The target was subtilisin-like protease SBT3.6 from Lamiales, possibly a single domain of it.

Target sequence: MGYSETDINQLTGRPKSCKKSSNSVLDLNLPSITVPNLKGSVTITRTVTNVGDPNSKYEAVVVPPLGTVVKVNPKYLQFSPEVREMSFRVKITTLHKITTEYYFGSLSWSDGKHEVKIPISVRTEFPQVYGNN

Starting nanobody, numbered sequentially rather than by an antibody scheme: QVQLQESGGGLVQAGDSLRLSCTTSGSTFSRLIMGWFRQAPGEEREFGASIFNGGATEYADSVKGRFTISRDNAKNTVYLQMNSLKAEDTAVYYCAANLPDTLTPDGFADYWGQGTQVTVSS

In silico complex, binder last:
């Protein structure tokens, strides 16, 4: 079994947790989304590579972290033999008005048979009043 | 690192068509999410259209059905075909790009062109 771990644990300080199965139908360039200092909103761009059926279509299924709104565009990824790598945009907006702990959710890509889950971890940061910039 | 250059702006009559082009340099175009924004005098810059590297598109309601965004990865170019132009389409049009695997505050683009003026006379 093999997949690259070079991309997964350096971006946001996420703890190492689980290896993915070599049977995954989508190869994630960055396997998770962690936002430690969410102030208002952020847009995250990610790239996935289809390593399953060359002709496949995946729909985004979102479980937003508590107190956030998560929008994914496009809602569908349509792969073909010619288009095996796709980017998508995830916009996360906090509704919290205080600094929070981490809250957890997910973004999954599903073709009805397979599900590839991207964990989402978000901590809202609200600036302190006494002059912190 | 990514440089964007718009062209194709000008003065046209209401009802006319116009095609804008935006050429990129300095990075791998095929991995970028490309878009067009516009700014009318005295207004905030607003989203017009975007196209993902897989070909999916997104349009603002104000231009849907009249504008078509497309890309040619071999030429590192994104296009905005603007049909049935109206006076309210008068604005500076900006090409924009988002990098892959990034975080962009408040949903703004990572790179912007200098803009091209489109003026629609009534």
């Amino acid at each position: 079994m093999g997949y690259s771990e070079t991309d997964i644990n350096q971006l946001t300080g996420r703890p190492k947790s689980c290896k993915k199965s070599s049977n995954s139908v989508l190869d994630l360039n960055l396997p998770s989304i962690t936002v430690p200092n969410l102030k208002g909103s952020v847009t995250i761009t990610r790239t996935v590579t289809n390593v399953g059926d060359p002709n496949s279509k995946y729909e985004a299924v979102v479980v937003p972290p508590l107190g956030t709104v998560v929008k994914v565009n496009p809602k569908y990824l349509q792969f073909s033999p010619e288009v095996r790598e796709m980017s998508f945009r995830v916009k996360i907006t906090t509704l919290h008005k205080i600094t929070t702990e981490y809250y957890f959710g997910s973004l999954s890509w599903s073709d009805g048979k397979h599900e590839v889950k991207i964990p989402i971890s978000v901590r809202t940061e609200f600036p302190q009043v006494y002059g912190n910039n | 690192q990514v440089q964007l250059q718009e062209s194709g702006g000008g003065l046209v009559q209401a009802g006319d068509s116009l095609r804008l082009s935006c050429t990129t340099s300095g990075s791998t175009f095929s991995r970028l999410i490309m878009g067009w924004f516009r700014q009318a005098p005295g207004e905030e810059r607003e989203f017009g259209a975007s196209i993902f590297n897989g070909g999916a598109t997104e349009y603002a309601d104000s231009v849907k059905g009249r504008f078509t965004i497309s890309r040619d990865n071999a030429k590192n170019t994104v296009y905005l075909q603007m049909n049935s132009l109206k006076a309210e389409d008068t604005a500076v049009y900006y090409c924009a790009a988002n990098l892959p695997d990034t975080l962009t505050p408040d949903g703004f683009a990572d790179y912007w062109g200098q803009g091209t003026q489109v003026t629609v006379s009534s």

All structures and outcomes here were computed, and none was measured at the bench.

## Trial 1

Changing the binder with G54->F and D106->S was predicted to weaken binding greatly. G54, in CDR2, had only grazed the target's V83 and M86, while D106, in CDR3, made a backbone hydrogen bond with the target's S41. The variant could not be placed reliably, so there were no new contacts to read. A phenyl ring may have been too bulky for glycine's spot, but either change could have been responsible.

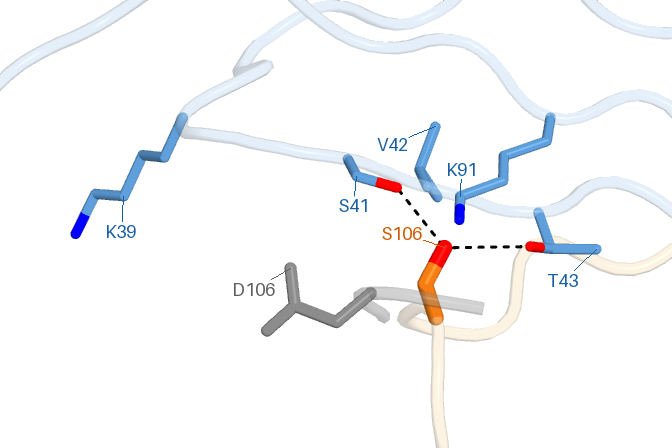
D106->S near the target's S41 and K91, with the old side chain gray, the new one orange and target residues blue. Only one of the repeated predictions is pictured each time, with dashes for its possible hydrogen bonds; the description keeps to bonds found in a majority of the models.

## Trial 2

With E58->D and L99->D, the nanobody came out far behind in the prediction. E58, in CDR2, had hydrogen-bonded to and rested against the target's N73, and formed a salt bridge with its R89. L99, in CDR3, had just brushed the target's T45. No trustworthy complex emerged. Aspartate keeps glutamate's charge but is one carbon shorter, and may have lacked the reach.

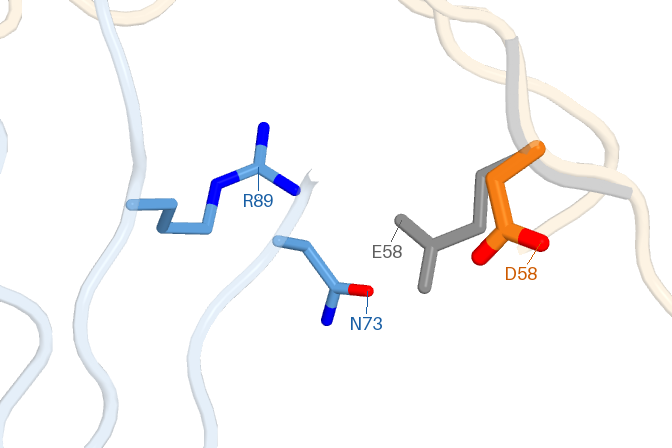
E58->D laid onto the earlier pose, beside the target's N73 and R89.

## Trial 3

T102->V and D106->R, both in CDR3, gave a much poorer predicted binder. The original residues had paired backbone to backbone with the target's T45 and S41, respectively. Such bonds need no particular side chain, so they did not explain why the placement became uncertain. The lost hydroxyl or the reversed charge may have mattered.

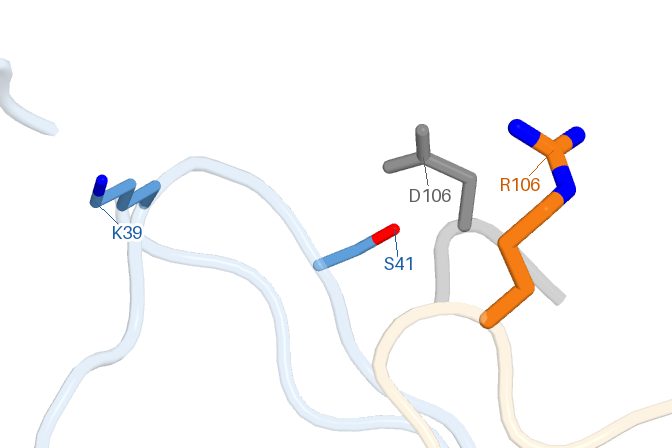
D106->R near the target's K39 and S41.

## Trial 4

The pair I33->D and D106->V was predicted to be highly deleterious, and left the binding mode unresolved. I33, in CDR1, had lain against the target's T45, S87 and R89, where burying a carboxylate could be costly even near an arginine. Valine could in principle have kept D106's backbone bond to the target's S41, though not its charge.

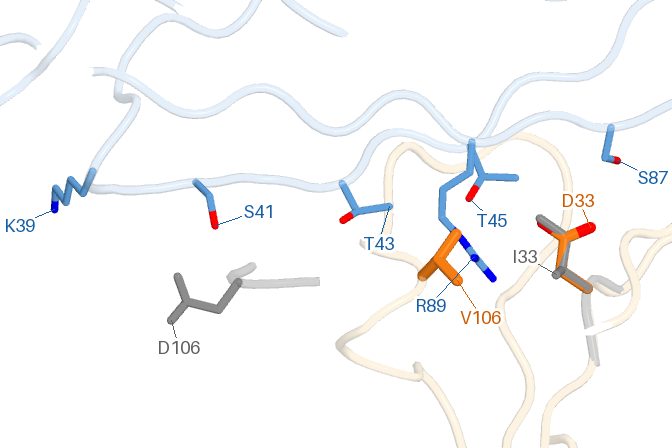
D106->V and I33->D laid onto the earlier pose, with the target's S41, T45, S87 and R89.

## Trial 5

N53->S with T102->I was predicted to be very harmful. N53, in CDR2, had touched the target's M86 and hydrogen-bonded to the backbone of its S87, a bond that the shorter serine might miss. Isoleucine, like valine before it, made binder position 102 nonpolar. With no dependable model of the complex, both explanations remained guesses.

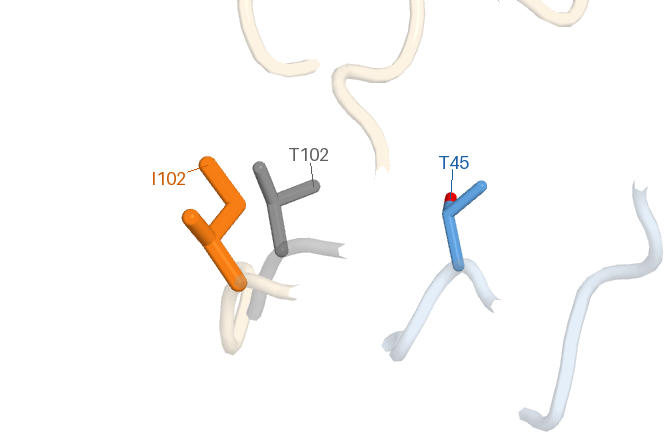
T102->I beside the target's T45.

## Trial 6

R31->Q and E58->T put the design far behind the parent sequence in the prediction, with no convincing placement. R31, in CDR1, had formed a salt bridge with the target's E85, and E58 another with the target's R89. Both replacements were neutral, so the cost of losing one bridge could not be separated from that of losing the other.

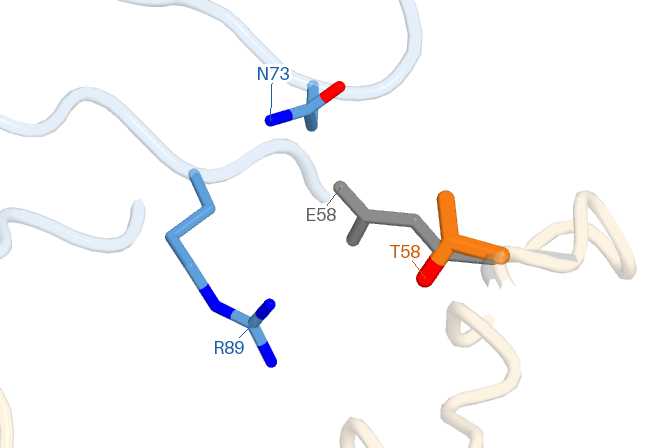
E58->T laid onto the earlier pose, with the target's N73 and R89.

## Trial 7

Combining N53->H with D101->Q was predicted to weaken binding sharply. D101, in CDR3, had nestled against the target's N29 and L30, hydrogen-bonded to its N29 and the backbone of its T47, and paired with the backbone of its T45. A longer, uncharged glutamine may not have fitted that network. Histidine also put N53's bond to the target's S87 at risk, and the model settled on no clear arrangement.

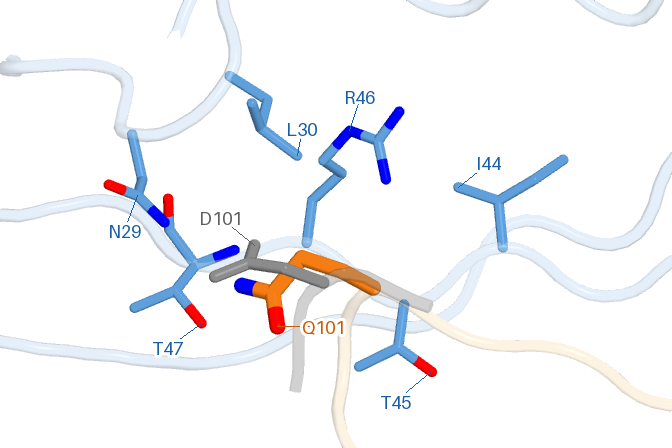
D101->Q laid onto the earlier pose, among the target's N29, L30, T45 and T47.

## Trial 8

T102->N and L103->V, neighbors in CDR3, gave a better predicted binder. N102 kept the backbone bond to the target's T45. L103 had leaned on the target's V42 and I44, whereas the smaller V103 met only I44. Elsewhere, the binder's E58 stopped packing against the target's N73.

These contacts did not explain the gain. Position 102 may prefer a polar side chain, and valine generally suits an extended backbone, but neither change was tested alone. Both were carried forward in the new parent sequence.

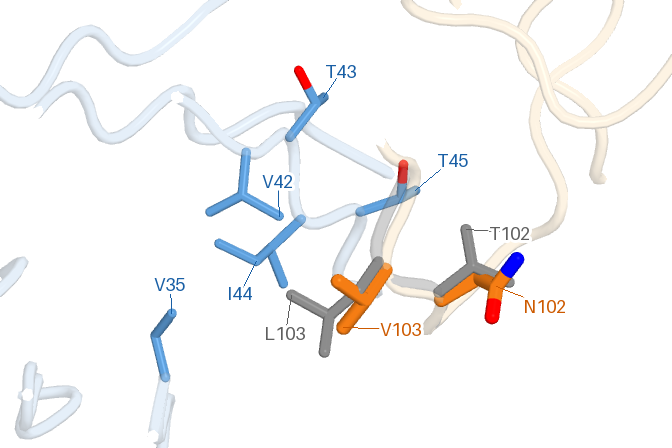
L103->V and T102->N alongside the target's V42, I44 and T45.

## Trial 9

I33->A with F108->E came out far behind in the prediction and could not be positioned with confidence. In the parent sequence, I33 covered the target's S87 and R89, which alanine was probably too small to do. F108, in CDR3, had no consistent contact with the target, though it might have supported the loop's shape.

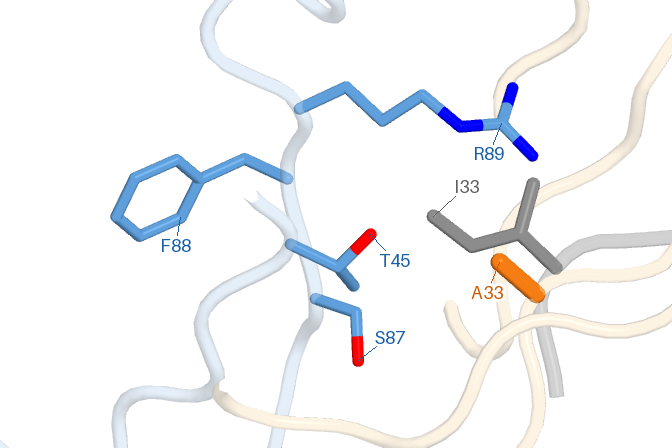
I33->A facing the target's T45, S87 and R89.

## Trial 10

R31->F and S50->N were predicted to be strongly deleterious. Phenylalanine could not reproduce R31's salt bridge with the target's E85. S50, in CDR2, had hydrogen-bonded to the target's R89, and a larger asparagine may have crowded that site. The complex was too uncertain to check this.

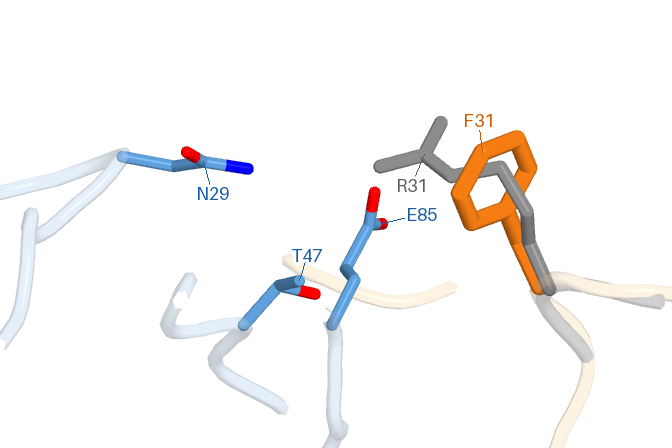
R31->F laid onto the earlier pose, near the target's N29, T47 and E85.

## Trial 11

Introducing L99->S and F108->I yielded a poorer predicted binder. Serine skimmed the target's T45 as leucine had, and binder position 108 still made no lasting contact. The binder's E58 even regained its packing against the target's N73. The contacts thus left the decline unexplained, although the larger hydrophobic side chains may have been bracing CDR3.

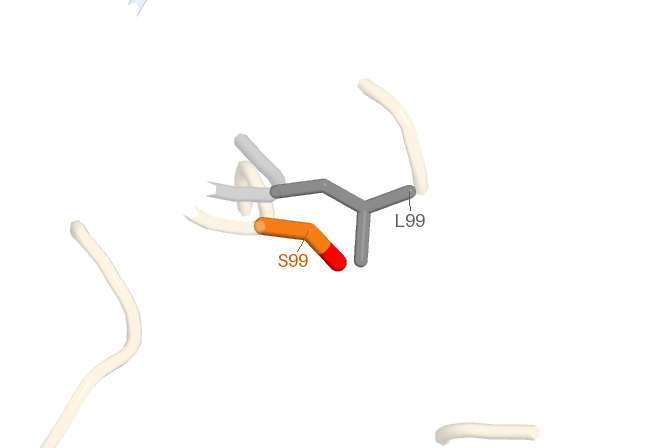
L99->S, with no target residue close enough to be drawn.

## Trial 12

E58->S together with P100->T was predicted to be very harmful, and no reliable complex formed. Serine had neither the charge nor the length with which E58 engaged the target's R89 and N73. P100 had only lightly met the target's T45, T47 and S87, but its ring may have held CDR3 in shape.

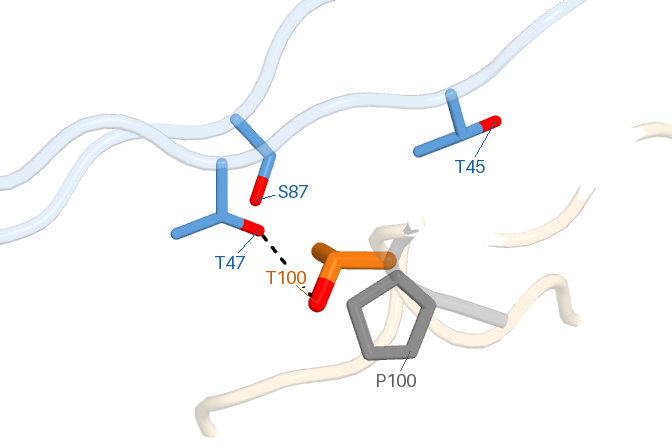
P100->T near the target's T45, T47 and S87.

## Trial 13

The changes I33->V and N98->F were predicted to weaken binding. V33 still touched the target's R89 but no longer its S87. In CDR3, N98's hydrogen bond to that arginine gave way to packing by F98, and the binder's S50 and E58 lost their hydrogen bond and salt bridge to it too.

The binder's D101 also slipped off the target's R46, while V103 gained contact with the target's V42 and D106 a backbone bond with its S41. The likeliest reading was that these gains could not offset the loss of polar partners around the arginine.

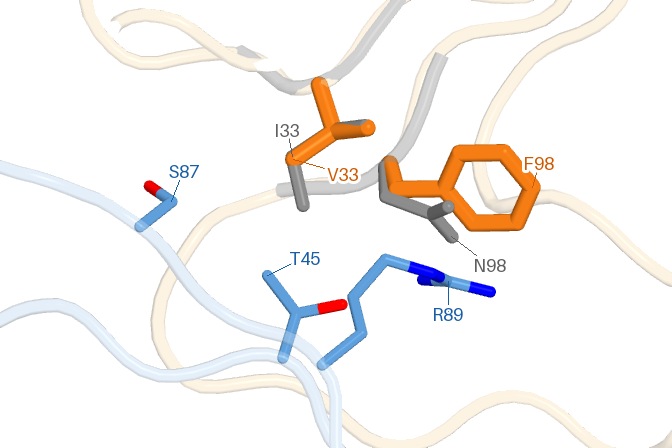
I33->V and N98->F with the target's T45, S87 and R89, the old binder laid onto the new pose.

## Trial 14

I33->L and N53->R produced a far poorer predicted binder, whose placement was unclear. Leucine matches isoleucine in size but branches differently, and may have fitted less well over the target's S87 and R89. Arginine's long, broad side chain may have been hard to accommodate where N53 had bonded to the target's S87 backbone.

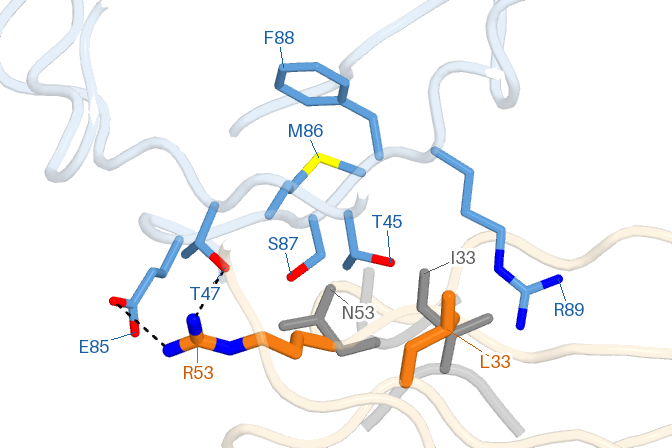
N53->R and I33->L near the target's E85, S87 and R89.

## Trial 15

With R31->K and N98->G, the design fell far behind in the prediction and had no well-defined position. Lysine kept the charge that R31 had offered the target's E85, but glycine removed the side chain that hydrogen-bonded to the target's R89. It may also have loosened CDR3.

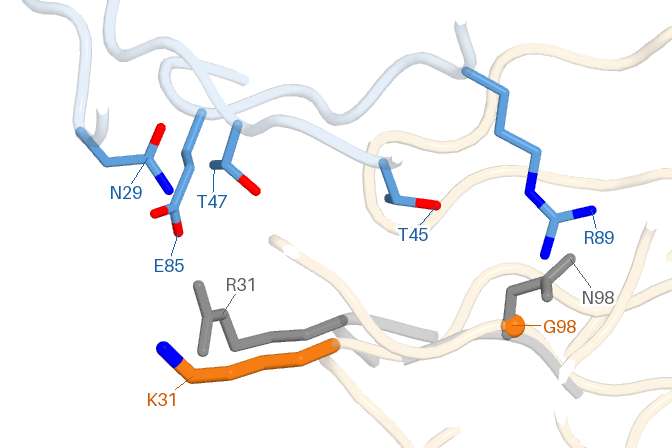
R31->K and N98->G with the target's E85 and R89.

## Trial 16

R31->H and N53->K were predicted to strengthen binding greatly. H31 gave up the salt bridge with the target's E85 and made no persistent contact. K53 took over that bridge and lay against the glutamate. Where N53 had bonded to the backbone of the target's S87, K53 used its own backbone to bond to both that backbone and the serine side chain.

The binder's I33 and N98 gained packing on the target's T45, and E58 on its N73, while D101 lost a hydrogen bond to its T47. The target's E85 may have been better served from position 53, although the variant with arginine there had fared poorly and neither change was isolated. Both were kept.

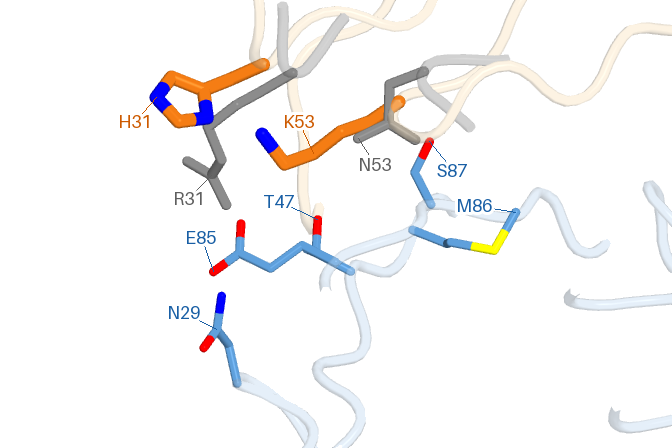
N53->K and R31->H with the target's E85, M86 and S87.

## What the target wanted

The best design carried R31->H, N53->K, T102->N and L103->V. It came out far ahead of the start in the prediction, with a confidently modelled interface.

Final sequence: QVQLQESGGGLVQAGDSLRLSCTTSGSTFSHLIMGWFRQAPGEEREFGASIFKGGATEYADSVKGRFTISRDNAKNTVYLQMNSLKAEDTAVYYCAANLPDNVTPDGFADYWGQGTQVTVSS

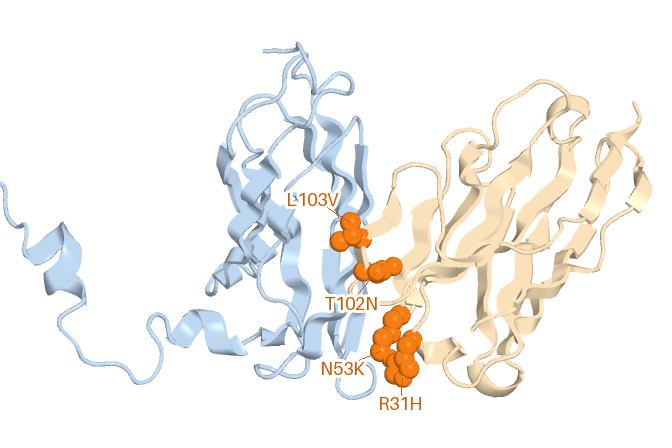
The whole final complex, with the target pale blue, the binder pale orange and side chains that differ from the start as orange spheres.

The predictions favored a CDR3 running along the target's strand, with the backbones of N102, T104 and D106 bonded to the target's T45, T43 and S41. They favored a polar residue at binder position 102, aspartate at 101 by the target's N29 and T47, and aspartate at 106, which ended in a salt bridge with the target's K91.

The favored designs surrounded the target's R89 with polar partners: a small S50, a long, acidic E58 and the amide of N98. Hydrophobic packing came from I33 on the target's T45 and S87, and from F52, never varied, across its N73, P74, F88 and R89. For the target's E85, the predictions preferred lysine at binder position 53, accompanied by histidine at 31.

Since every change came paired with another, the warnings are tentative. The predictions argued against shortening or neutralizing the binder's E58, replacing I33, N98, D101 or D106, and making position 102 hydrophobic. They also gave no support to altering G54, L99, P100 or F108, however little these touched the target.